# Mutating a minibinder against a Roadblock/LAMTOR2 domain protein

The target is a Roadblock/LAMTOR2 domain-containing protein from Ustilaginomycotina.

Target sequence: MTESGTHVSIETGPNPRPLSSWPLSPDRKSPMPPCSSSTSTPPAEIEATLTRLSSHQGVLGCLVLSRHDGLVIRSGGQMFDPSGPGAKQRAELLKSVTRLVKSSVESLARDIKAIDDSDELGFLRVRTKKYEIMITPNDKYLLVVLQDPNTGTQ

Starting binder: SIEELERRYRRAKRRYERMMERVRRRMEAAGGGDPALEREYLRLMLLHQIALQEYELLRRQELRRQNQ

Here is the predicted structure of the unmutated complex.
């Protein structure tokens, strides 16, 4: 009798749009509703929020990484699309970005603690000639946004 | 405007921080072992991160537009 919730096939809150078409066109749907669910974080809510983040002008992709081991929990955006032409190059970019993020956060967090043990790395922005990489760490996650440094992808 | 973006961010940040604090107090009262409270805390942490990222993204885009 503890297998309740197995029949959550009919939801009032199915997303208004399939997440698979990320982000092919501007999303005209209403903004993310206020956070109201207290049940275990449904994948749909987190997915919708990441889709909105990725739909902003100039965003090429986003990643959610595990803070502990750097494994990719979620990826999104055209630059990290695992299928279609160029998928091998995009997979290599994903791996390289992940490595850069993990290495940078580990080094900076350690050195910040050495300066003041009560301090923490809050936000890291790495600007290269081709990309701007915005990294927000916390105890459990590394949230990474890859962006066109000139805002001029359009 | 940048002031409006900052105001929106501060409101969201404050809201998530209050929600996180309430969940944290419940976890302490329960002895720190309730998986549902732990998941709710982690969810709020991620939403808090997203709010910061969205603010920084939009602020940087606005600053670049103003500097053109």
């Amino acid at each position: 009798m503890t297998e309740s919730g197995t029949h959550v096939s009919i939801e009032t809150g199915p997303n208004p749009r399939p997440l698979s078409s990320w982000p092919l066109s501007p999303d005209r749907k209403s903004p993310m509703p206020p956070c109201s669910s207290s049940t275990s974080t449904p994948p749909a809510e987190i997915e919708a929020t990441l889709t909105r983040l990725s739909s902003h002008q100039g965003v090429l992709g986003c990643l959610v990484l595990s803070r502990h081991d750097g494994l990719v929990i979620r990826s999104g955006g055209q630059m990290f699309d695992p299928s279609g032409p160029g998928a091998k190059q995009r997979a290599e970019l994903l791996k390289s970005v992940t490595r850069l993020v993990k290495s940078s956060v580990e080094s900076l967090a350690r050195d910040i603690k050495a300066i003041d043990d009560s301090d923490e790395l809050g936000f890291l922005r790495v600007r290269t000639k081709k990309y701007e990489i915005m990294i927000t760490p916390n105890d459990k996650y590394l949230l990474v946004v890859l962006q066109d440094p000139n805002t001029g992808t359009q | 405007s940048i002031e409006e973006l900052e105001r929106r961010y501060r409101r969201a940040k404050r809201r998530y921080e209050r929600m996180m604090e309430r969940v944290r107090r419940r976890m302490e009262a329960a002895g720190g072992g309730d998986p549902a409270l732990e998941r709710e805390y982690l969810r709020l942490m991620l939403l808090h991160q997203i709010a910061l990222q969205e603010y920084e993204l939009l602020r940087r885009q606005e600053l670049r537009r103003q500097n053109q």

All structures and binding effects described here are predicted by computation, and none has been measured in a lab.

1. The first round tries Q49→Y, and predicted binding is about unchanged, so the starting design remains the incumbent, the best so far and the base for the next mutation. Q49, on the binder's second helix, hydrogen-bonds to target N138 and the backbone of target T136 and Y141. Tyrosine instead lies against target L53, F123, M134, L143 and V145 and bonds to target Q147, with the binder docked differently.

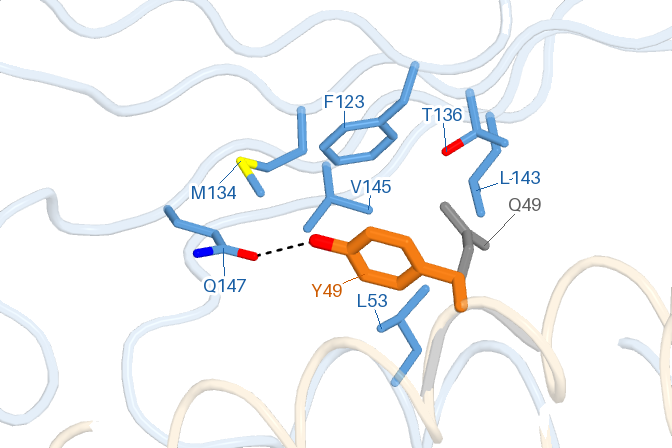
Q49→Y, with the old side chain gray, the new one orange, and target residues including F123, M134 and Q147 blue. In every panel, a dashed line is a polar contact in that particular model; the discussion ignores those that don't recur across predictions.

2. Q53→L with E54→Q gives a poorer predicted binder and is dropped. In the incumbent, Q53 hydrogen-bonds to target T136 and the backbone of target M134 and L143, while E54 forms a salt bridge with target R52 and a hydrogen bond with target H56. The mutant cannot be placed reliably, so its contacts cannot show which change matters.

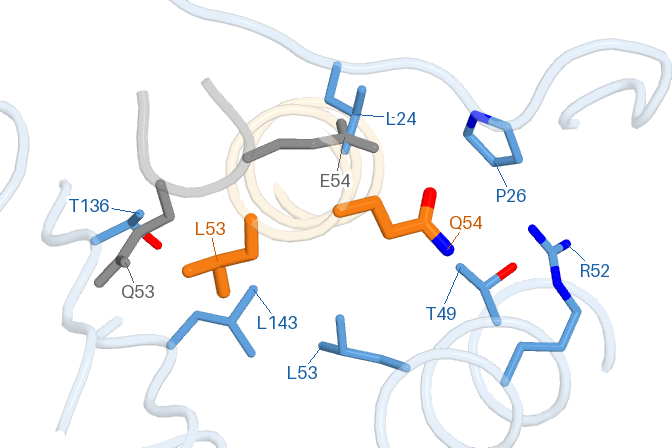
Q53→L and E54→Q, with target R52, L53, T136 and L143.

3. Q53→I is predicted to be harmless, but brings no gain and is not kept. In a shifted pose, isoleucine retains glutamine's contacts with target M134, T136, L143 and V145 and adds target L53. Hydrophobic contact may make up for the missing hydrogen bonds.

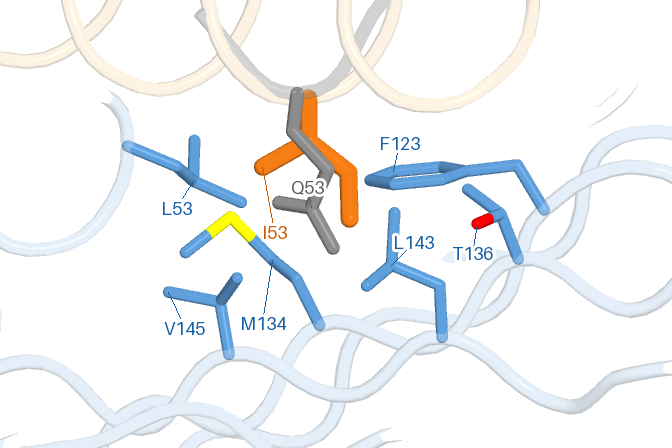
Q53→I among target L53, M134, T136, L143 and V145.

4. With L52→M and E54→L, the modelled interaction gets weaker, and the incumbent stays. Binder L52 had rested on target F123, but the mutant has no trustworthy pose to compare. As in round 2, the charge facing target R52 is gone, which casts suspicion on position 54 without isolating it.

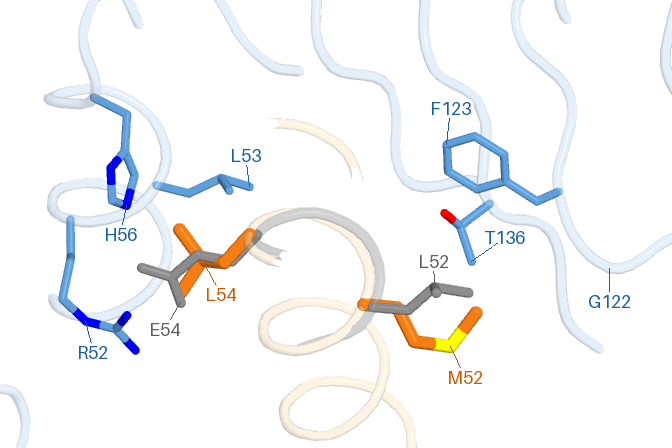
L52→M and E54→L, with target R52, H56 and F123.

5. Q49→L leaves predicted binding about where it was and is not adopted in this round. Leucine cannot make glutamine's hydrogen bonds and only grazes target L53, F123, M134, T136 and V145. The binder shifts, and its E54 loses the salt bridge to target R52. The contacts do not explain why these losses cost so little.

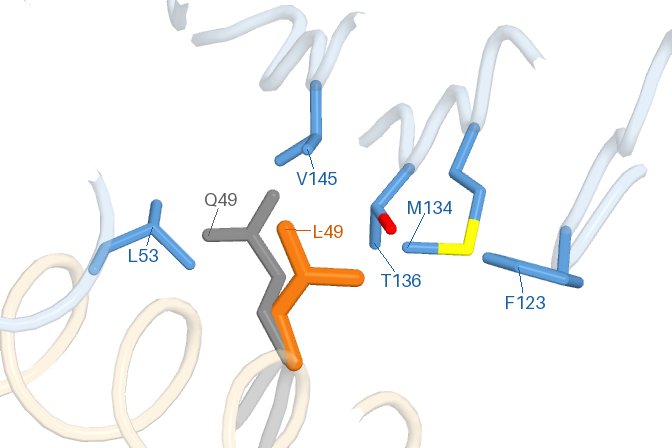
Q49→L near target L53, F123, M134, T136 and V145.

6. R64→D makes little difference to the modelled interaction, so arginine stays. It pairs with target E132 and bonds to the backbone of target P149, but also sits near the positive target R127. Aspartate finds no lasting partner, so lost attraction and relieved repulsion may roughly cancel.

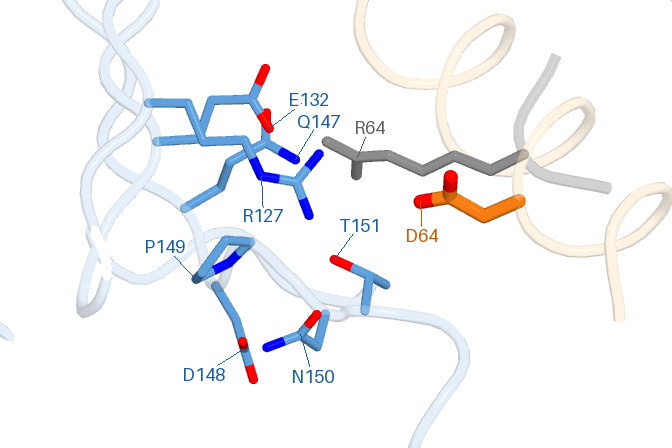
R64→D, with target R127, E132 and P149.

7. E56→Q is predicted to be neutral and is set aside. Glutamine still leans on target F123 but gives up the salt bridge to target R125. The binder's R59 also moves away from that arginine, which may offset the loss.

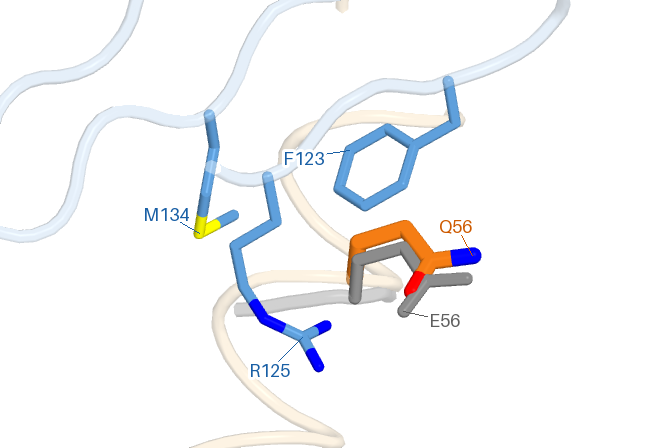
E56→Q beside target F123, R125 and M134.

8. Together, L46→Y and L47→M are predicted to diminish binding, and both leucines stay. Tyrosine keeps the contacts with target I46 and Y141 and adds target V64, while methionine touches target T49 as leucine did. The pose shifts, perhaps to fit the larger ring, but neither mutation can be blamed alone.

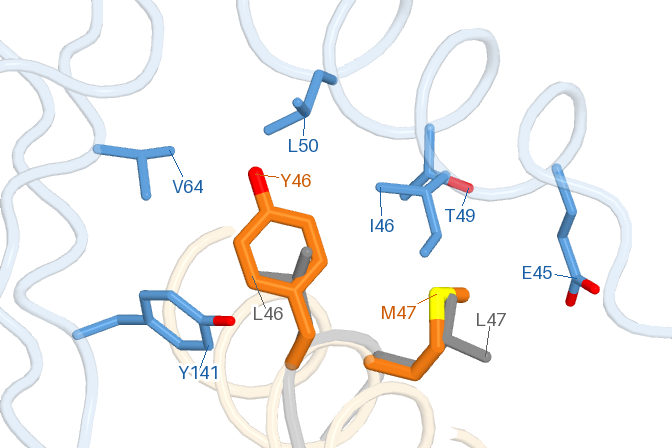
L46→Y and L47→M, with target I46, T49, V64 and Y141.

9. Q53→L with L58→F is about as good a predicted binder as the incumbent, which holds its place. The new leucine covers the same patch as isoleucine in round 3. Phenylalanine keeps the contact with target H56 and reaches target W22, while binder L47 leaves target T49. Tolerance of leucine here points toward E54→Q as the likelier problem in round 2.

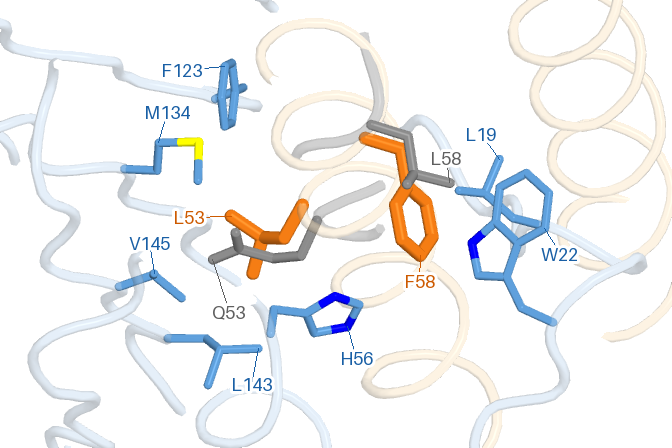
Q53→L and L58→F, with target W22, H56, M134 and L143.

10. H48→R plus Q49→M is predicted to boost binding, and the pair becomes the incumbent. Position 48 has no persistent target contact before or after. Methionine trades glutamine's hydrogen bonds for packing against target T136, N138, Y141, L142 and L143. A flexible nonpolar chain plausibly suits this site, though the round does not separate the mutations.

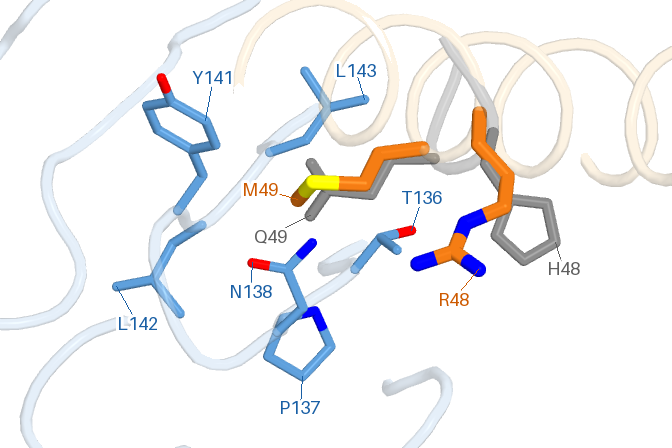
H48→R and Q49→M, with target T136, N138, Y141 and L143.

11. E56→I is predicted to be harmful and is discarded. Isoleucine still touches target F123 but cannot pair with target R125, and binder L57 slips away from target Q147. Glutamine gave up the same salt bridge without a penalty, so isoleucine's branching near the backbone may be the trouble.

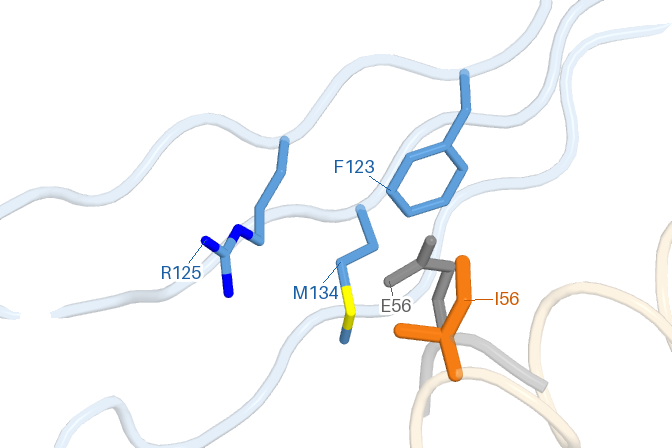
E56→I next to target F123, R125 and M134.

12. Combining E56→L with R60→I yields a better predicted binder, and both are carried forward. Leucine keeps the contact with target F123. Binder R60 had paired with target E132 while sitting close to target R125 and R127, whereas isoleucine lies against target R125 and M134. Binder Q61 also gains a hydrogen bond to target Q147. Nonpolar packing and less crowding of positive charge may together outweigh the lost salt bridges.

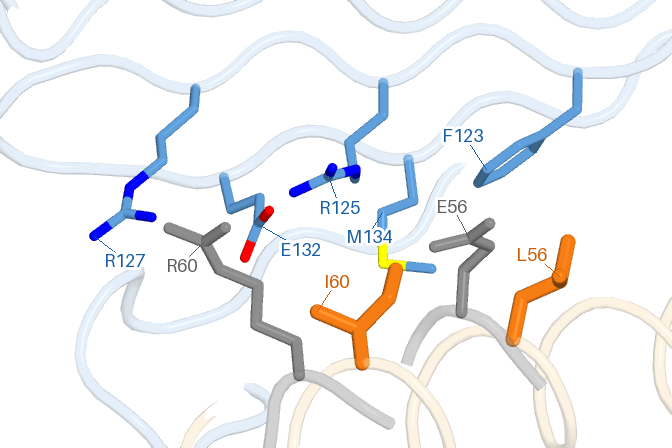
E56→L and R60→I, with target F123, R125, R127, E132 and M134.

13. After L56→F and I60→E, the modelled interaction gets weaker, so neither is kept. Phenylalanine stays on target F123. Glutamate replaces isoleucine's packing with a salt bridge to target R125, but lands near the negative target E132, and binder Q61 loses its bond to target Q147. This patch of mixed charges may be awkward for either sign, although the larger ring could also contribute.

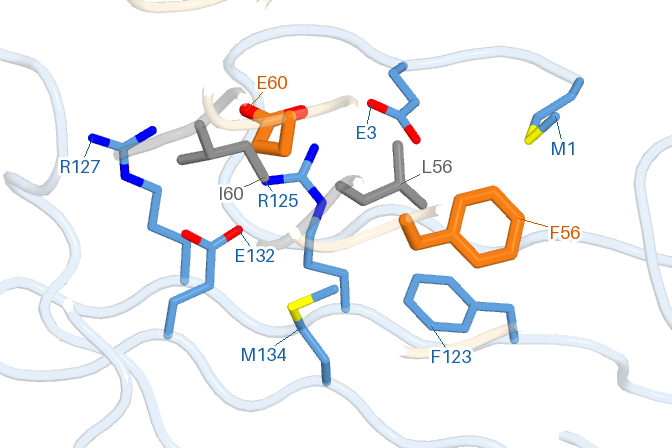
L56→F and I60→E, with target F123, R125 and E132.

14. I50→S with R65→S makes a far poorer predicted binder and is rejected. Binder I50 nestles among target T49, L50, L53 and L143, a largely hydrophobic surface that serine hardly reaches. Position 65 stops packing against target G152 but keeps its backbone hydrogen bond there. The gap at 50 looks like the larger loss, though it is not tested alone.

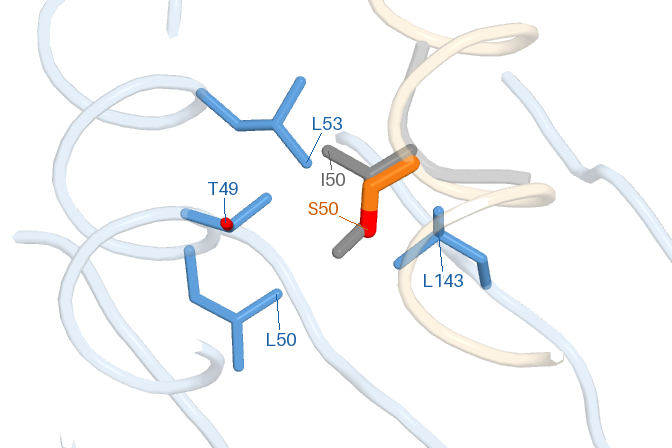
I50→S, with target T49, L50, L53 and L143.

15. L57→H and R64→I are predicted to diminish binding sharply, leaving the incumbent in place. Histidine still touches target H56 and V59 and hydrogen-bonds to target Q147, but loses target M134. Isoleucine keeps only the contact with target G152, giving up arginine's bonds to target E132 and P149. Since R64 was replaceable in round 6, a polar ring at 57 is the likelier cause, though that earlier test used a different incumbent.

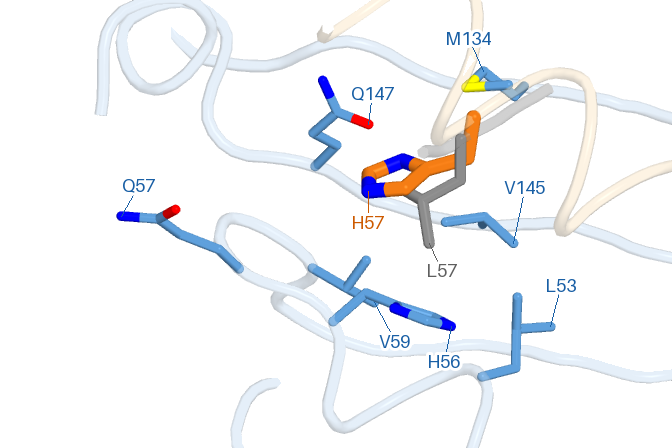
L57→H among target H56, V59, M134 and Q147.

16. L42→H together with Q53→F is predicted to be very harmful, and the pair is dropped. Histidine touches target K140 just as leucine did. Phenylalanine spreads across the target's strands, adding F123, I135 and V144, but loses glutamine's hydrogen bonds. Meanwhile, binder I50 parts from target L53, and binder I60 from target M134. With isoleucine and leucine tolerated earlier at 53, excess bulk is a more plausible explanation than lost polarity.

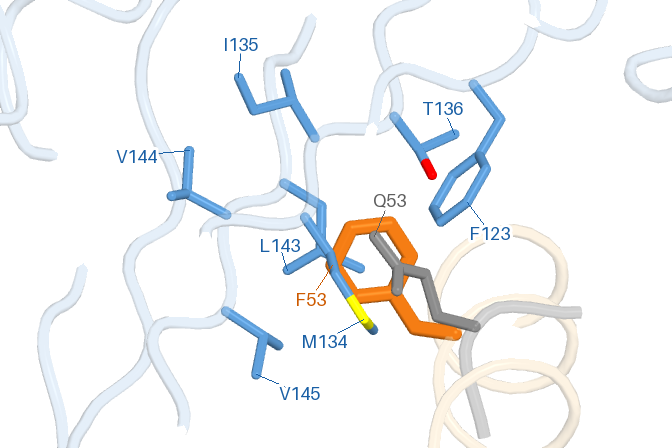
Q53→F against target F123, M134, T136, L143 and V145.

17. A36→E with R48→A has little predicted effect and is not retained. Glutamate only brushes target T39, and position 48 again has no stable partner. This hints that methionine mattered more than arginine in round 10.

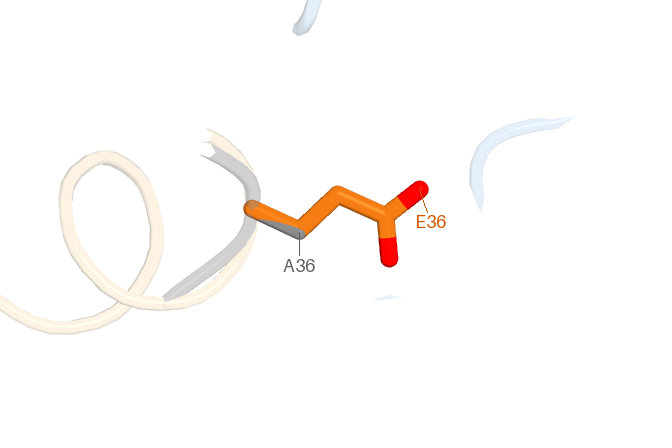
A36→E, with no target residue near enough to be drawn.

18. With M49→L, the modelled interaction gets stronger, giving a new incumbent. Leucine keeps methionine's contacts with target N138, Y141 and L143 and picks up target T136, which methionine was no longer touching. Binder L42 gains a backbone hydrogen bond with target Y141. Leucine was no better than glutamine in round 5, where it sat elsewhere in a shifted pose, so its benefit seems to depend on the surrounding sequence.

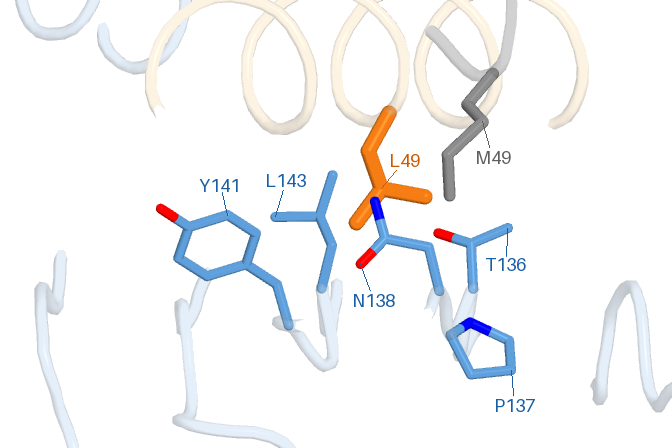
M49→L, with target T136, N138, Y141 and L143.

19. E54→D produces a much poorer predicted binder, so glutamate stays. Aspartate keeps the hydrogen bond to target H56 but loses the salt bridge to target R52 and the packing against target L53 and H56, and the binder docks differently. The charge is the same and the side chain is one carbon shorter, which suggests that reach matters here.

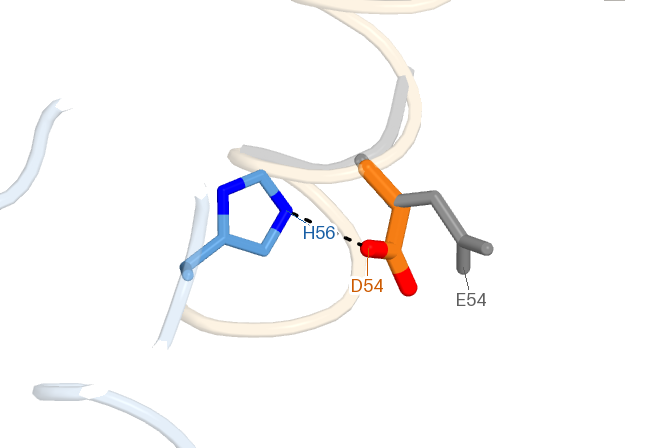
E54→D beside target H56.

The best design overall is the incumbent from round 18. It carries H48→R, Q49→L, E56→L and R60→I, and is a far better predicted binder than the start, with a confidently modelled interface.

Final binder: SIEELERRYRRAKRRYERMMERVRRRMEAAGGGDPALEREYLRLMLLRLIALQEYLLLRIQELRRQNQ

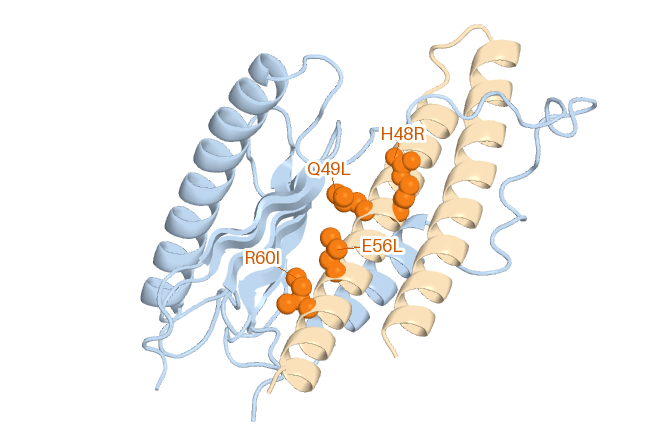
The whole final complex, with the target pale blue, the binder pale orange and side chains that differ from the start as orange spheres.

The predictions favor a helix that lays medium-sized aliphatic side chains along the target's strands and neighboring helix. Binder L46, L49, I50 and L57 form the hydrophobic center, covering target I46, L50, V59, M134, Y141 and L143. Binder L56 and I60, introduced as a pair, suit the surface around target F123 and R125 better than the original charged residues.

Among polar positions, the predictions most clearly favor glutamate at 54, long enough to reach target R52 while bonding to target H56. Glutamine at 53 hydrogen-bonds to the target's strands, although isoleucine or leucine is tolerated there in the starting design. Binder R64 appears replaceable, and position 48 shows no clear preference.

The clearest things to avoid are aspartate at 54 and isoleucine at 56, each predicted to be harmful on its own. Paired mutations also argue, less directly, against an uncharged residue at 54, a small polar one at 50, histidine at 57, glutamate at 60, and aromatic rings at 46 or 53.